# Shaping a minibinder for a RelE/StbE toxin

The starting design is a 74-residue helical minibinder that rests against an addiction module toxin of the RelE/StbE family, from Bifidobacteriaceae. All structures and outcomes here are computed predictions that have not been verified by experiment.

Target sequence: MVCEKRRLLTIKSFDNDYKKIRKKHINTEDFLAVFQALIDNNQQLLKSKYRDHALTGSWKGYRELHVQPDLLLIYWVDGLSVSLVLVRAGNHDELFSNAHTNSKIIRKYSEMVSNTLTLLAKSKDS

Starting design: NEELEEMEPIFGLRAILYDAAKEIARRYIKKHGSSDPEKIAEEALKQALRMVEYNKRRAKKIYKKLLKYVKKLQ

The binder's first helix supplies most of the interface. Its I16 nestles against target F14, Y18 and F35, while its D19 hydrogen-bonds to target Y18 and forms a salt bridge with target R22. Further along, binder M51 covers a largely hydrophobic patch, and binder E53 pairs with target R7. Mutations always refer to the binder, and the parent sequence is the best design so far.

## Trial 1: L13→F and R26→S

Set against the parent sequence, this variant shows inferior predicted binding. Binder L13 lay against target D15, Y18 and K19, while R26 had no lasting contact. A rigid ring may fit poorly in leucine's place, but the variant cannot be placed reliably, so the cause is uncertain.

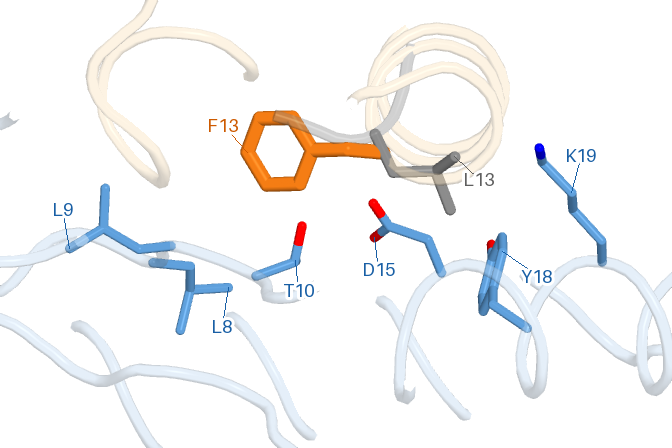
L13→F overlaid on the parent pose near target D15, Y18 and K19, with the old side chain gray, the new one orange and target residues blue. Throughout, dashed lines are the polar contacts of just the one model drawn; the text counts only contacts that most of the models share.

## Trial 2: F11→G and E23→D

According to the structural model, this pair increases binding. The shorter acid at position 23 still touches target L32 and remains near the like-charged target E29. The binder shifts, losing a backbone hydrogen bond to target L8, while its G12 backbone gains bonds to target T10 and D15. Removing the bulky phenylalanine may let the start of the helix settle closer. Both mutations are kept.

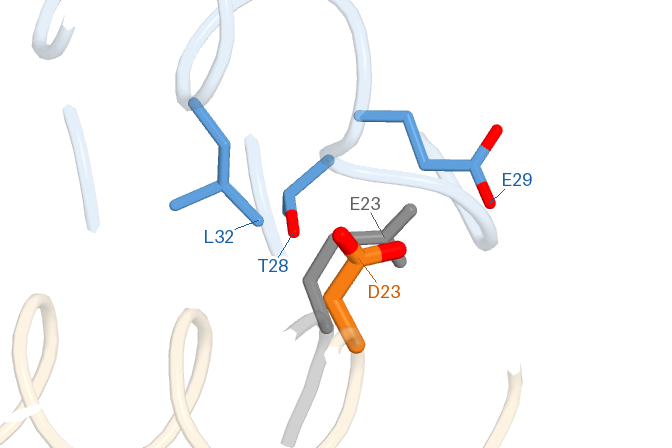
E23→D beside target T28, E29 and L32.

## Trial 3: G11→K and R26→T

These mutations are predicted to render the binder less potent. Both positions lose their light contacts with the target, and backbone hydrogen bonds from binder G12 to target T10 and binder R50 to target K5 disappear. Either mutation could be responsible.

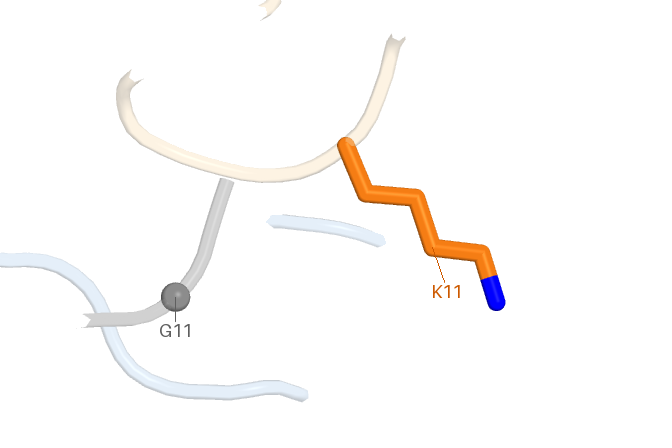
G11→K, with the old binder overlaid on the new pose and no target residue close enough to draw.

## Trial 4: D19→L and E53→W

The binder bearing this pair falls far short of the parent sequence in the model. The two acids formed salt bridges with target R22 and R7, which hydrophobic replacements cannot do. That probably explains why no dependable pose emerges.

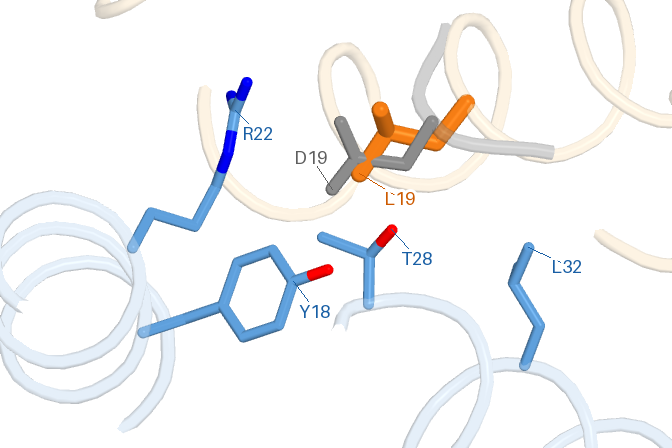
D19→L among target Y18, R22, T28 and L32.

## Trial 5: D19→M and A20→P

With these substitutions, the binder is expected to bind much less strongly, and its placement becomes uncertain. Methionine lacks the carboxylate that engaged target Y18 and R22. Proline, replacing an alanine that grazed target L32, may also distort the helix.

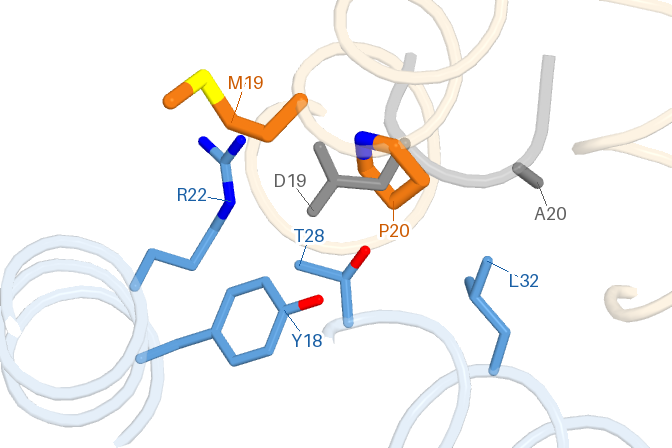
D19→M and A20→P near target Y18, R22 and L32.

## Trial 6: I10→H and D19→E

Compared with the parent sequence, this variant's computed binding is far inferior, with no clear docking position. Glutamate keeps the charge but adds a carbon, so the bonds to target Y18 and R22 may depend on aspartate's exact reach. Histidine could also contribute, although binder I10 only brushed target T10.

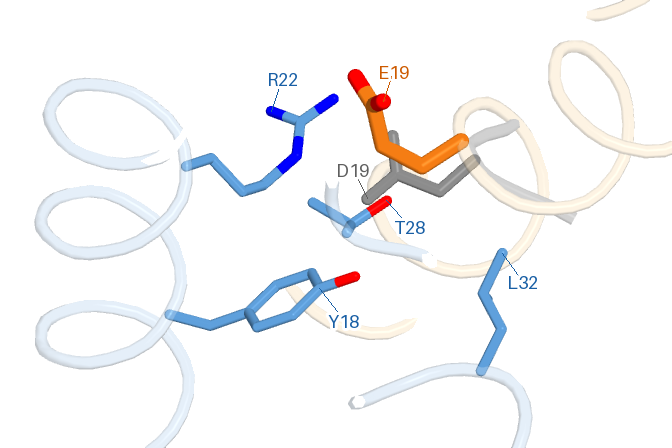
D19→E overlaid on the parent pose beside target Y18 and R22.

## Trial 7: I16→Q and A20→L

The model indicates that this pair sharply decreases binding, and it offers no trustworthy pose. Binder I16 sat among target L8, Y18 and F35, where a polar amide would probably be costly to bury. The added bulk near target L32 cannot be judged separately here.

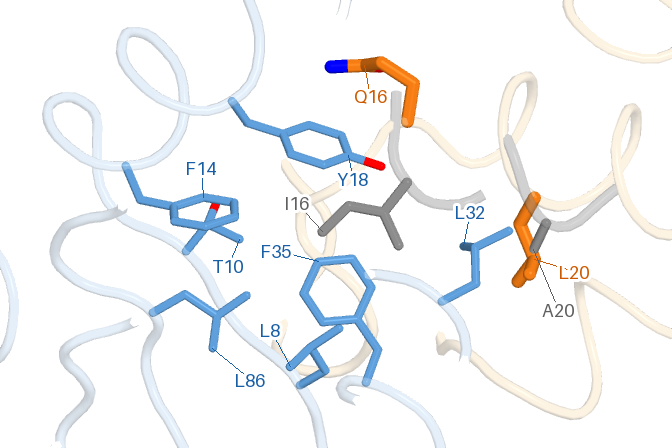
I16→Q and A20→L overlaid on the parent pose near target L8, F14, Y18, L32 and F35.

## Trial 8: I10→S and A15→D

These mutations make the binder more potent in the prediction. Serine hydrogen-bonds to target T10 and D15, where isoleucine made only glancing contact. The new aspartate keeps alanine's packing against target Y18 and R22 and adds a salt bridge to that arginine. Both plausibly help by meeting polar neighbors with polar groups, and both are carried forward.

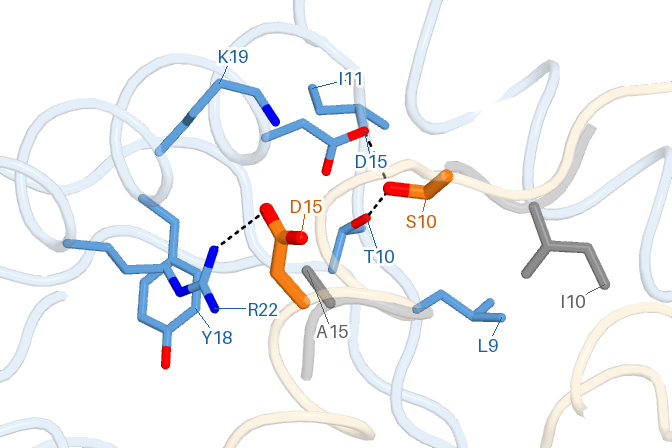
I10→S and A15→D with target T10, D15, Y18 and R22.

## Trial 9: L4→Q and S10→K

This variant is predicted to underperform the parent sequence. Position 4 has no stable contact before or after. Lysine loses serine's hydrogen bonds, and the binder's G11 backbone lets go of target D15, making position 10 the likelier cause.

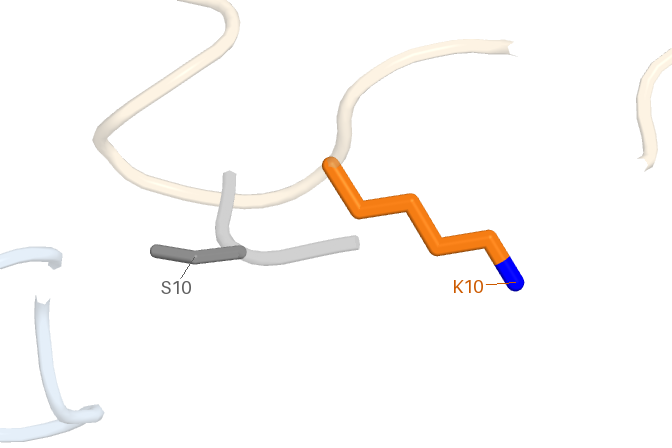
S10→K, with the old binder overlaid on the new pose and no target residue within drawing range.

## Trial 10: G12→K and D19→H

Carrying this pair, the binder has much weaker modelled binding and no well-defined pose. The backbone of binder G12 bonded to target D15, an approach that a long side chain might obstruct. Histidine, meanwhile, removes a negative charge facing target R22.

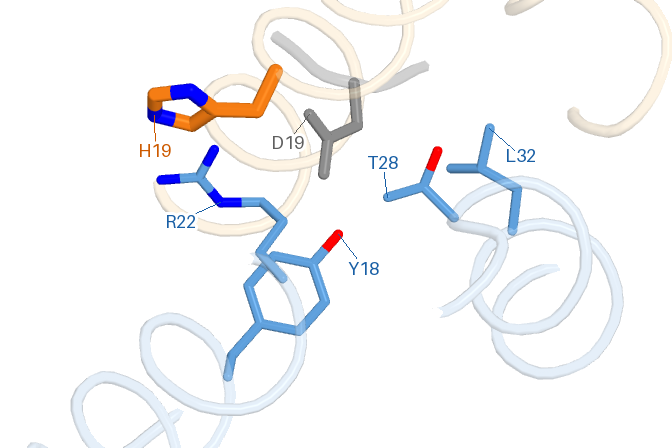
D19→H among target Y18, R22, T28 and L32.

## Trial 11: G11→K and D23→K

Next to the parent sequence, this variant shows superior predicted binding. Position 23 trades repulsion from target E29 for a salt bridge and still leans on target L32. Position 11 keeps its backbone bond to target D15. Since G11→K also appeared in the weaker variant of trial 3, the charge reversal is the likelier source of the gain. Both mutations join the parent sequence.

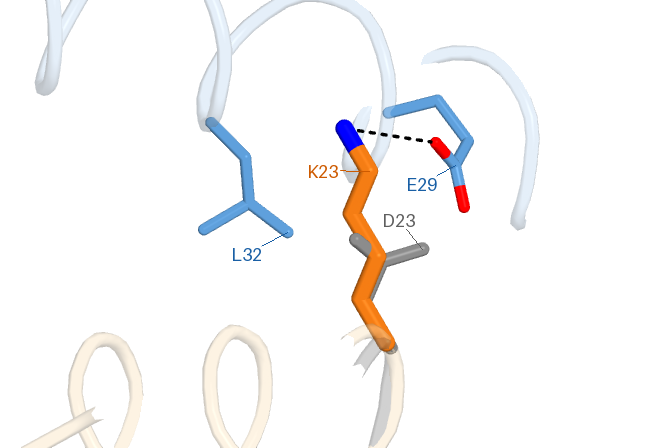
D23→K beside target E29 and L32.

## Trial 12: S10→Q and E53→D

In the structural model, this pair leaves binding about the same. Glutamine still hydrogen-bonds to target T10, through that residue's backbone, and the shorter acid still reaches target R7. Both jobs seem preserved, although binder D15 loses its salt bridge to target R22. The parent sequence stays.

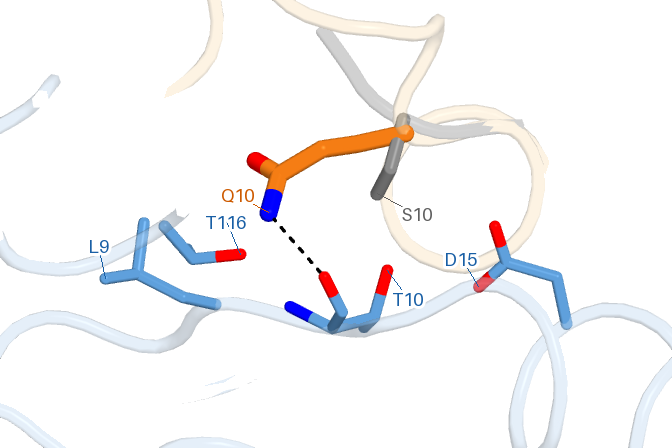
S10→Q near target L9, T10 and D15.

## Trial 13: A20→L and K23→R

These mutations leave predicted potency essentially unchanged and are not kept. Leucine makes fuller contact with target L32, while arginine lacks lysine's salt bridge to target E29, so a gain and a loss may cancel. Leucine's acceptance here also points toward I16→Q as the problem in trial 7.

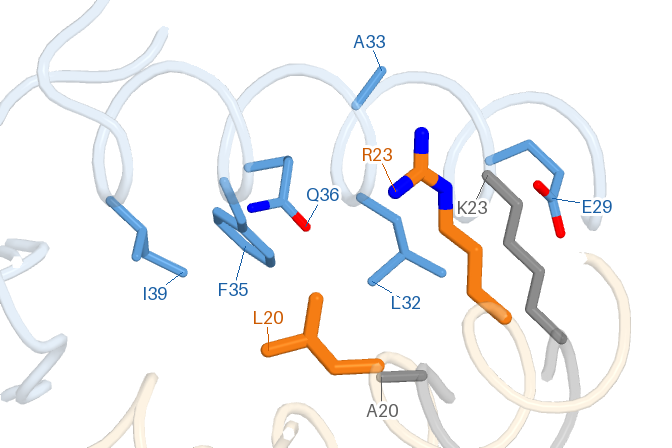
A20→L and K23→R near target E29, L32 and F35.

## Trial 14: S10→H and I16→V

The binder with this pair performs far below the parent sequence in the model. Valine, one carbon smaller, still touches target Y18 and F35 but no longer reaches target L8 or F14. Histidine loses the hydrogen bond to target T10. Both losses may matter.

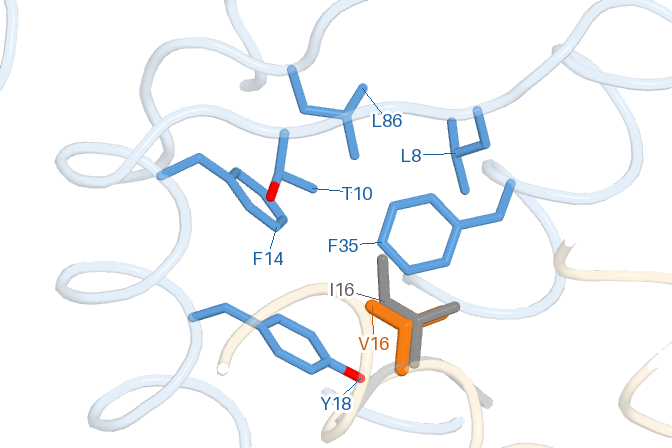
I16→V among target L8, F14, Y18 and F35.

## Trial 15: D15→A and Y18→S

Bearing these substitutions, the binder is predicted to bind far less strongly. Alanine retains the packing at position 15 but gives up the salt bridge to target R22. That bridge vanished harmlessly in trial 12, and binder position 18 only skims the same arginine before and after, so the contacts do not fully explain the drop.

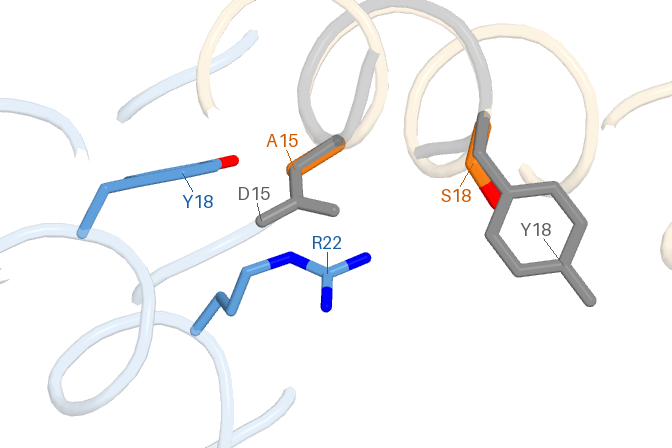
Binder D15→A and Y18→S beside target Y18 and R22.

## Trial 16: D19→K and E53→R

Weighed against the parent sequence, this variant's computed binding is inferior. The charge reversals break these positions' salt bridges with target R22 and R7, and the binder shifts. Lysine makes only faint contacts, while the arginine pairs with target D40 but sits near the positive target K5. The new pairing apparently cannot cover the losses.

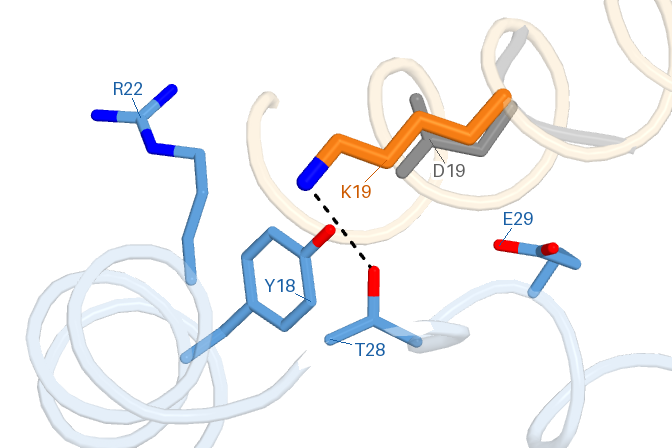
D19→K near target Y18, R22, T28 and E29, with the old binder overlaid on the new pose.

## Trial 17: S10→R and Y18→F

According to the model, this pair greatly decreases binding. Arginine loses serine's hydrogen bond to target T10, and binder K23 loses its bridge to target E29. Phenylalanine grazes target R22 just as tyrosine did, so position 10 is the more visible suspect, though it is not isolated.

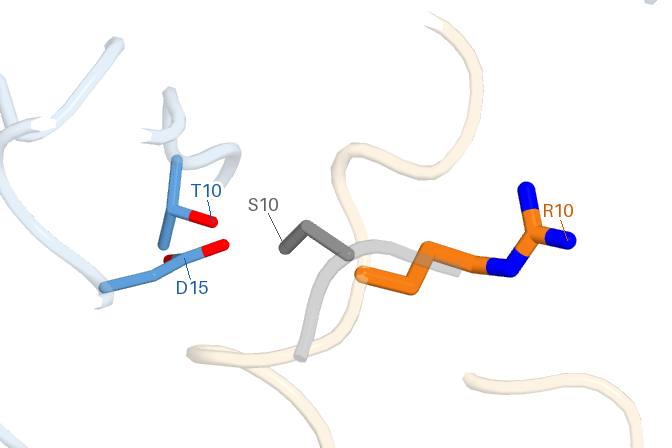
S10→R near target T10 and D15.

## What this target wants

The best design comes from trial 11 and is predicted to bind far better than the start. It carries I10→S, F11→K, A15→D and E23→K.

Final design: NEELEEMEPSKGLRDILYDAAKKIARRYIKKHGSSDPEKIAEEALKQALRMVEYNKRRAKKIYKKLLKYVKKLQ

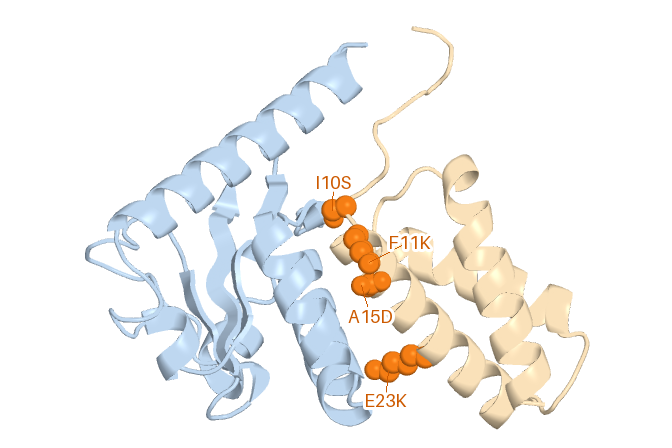
The final complex, with the target pale blue, the binder pale orange and side chains that differ from the start as orange spheres.

The predictions favor a hydrophobic center ringed by complementary charges, though paired mutations make each position's role an inference. Binder I16 spans target L8, F14, Y18 and F35, while the untested binder M51 covers target F35, Q36 and I39. Around them, the model prefers aspartates at binder positions 15 and 19 facing target R22, an acid at 53 for target R7, and a positive residue at 23 near target E29, which also pairs with binder R26 in the final design.

Near the start of the first helix, the predictions favor a neutral hydrogen-bonding residue at position 10, serine or glutamine, with the backbone at 11 and 12 close to target D15. They disfavor lysine, arginine or histidine at 10, and a smaller or polar residue at 16. Above all, they argue for keeping binder D19, since every variant that replaces it fares worse, even with glutamate.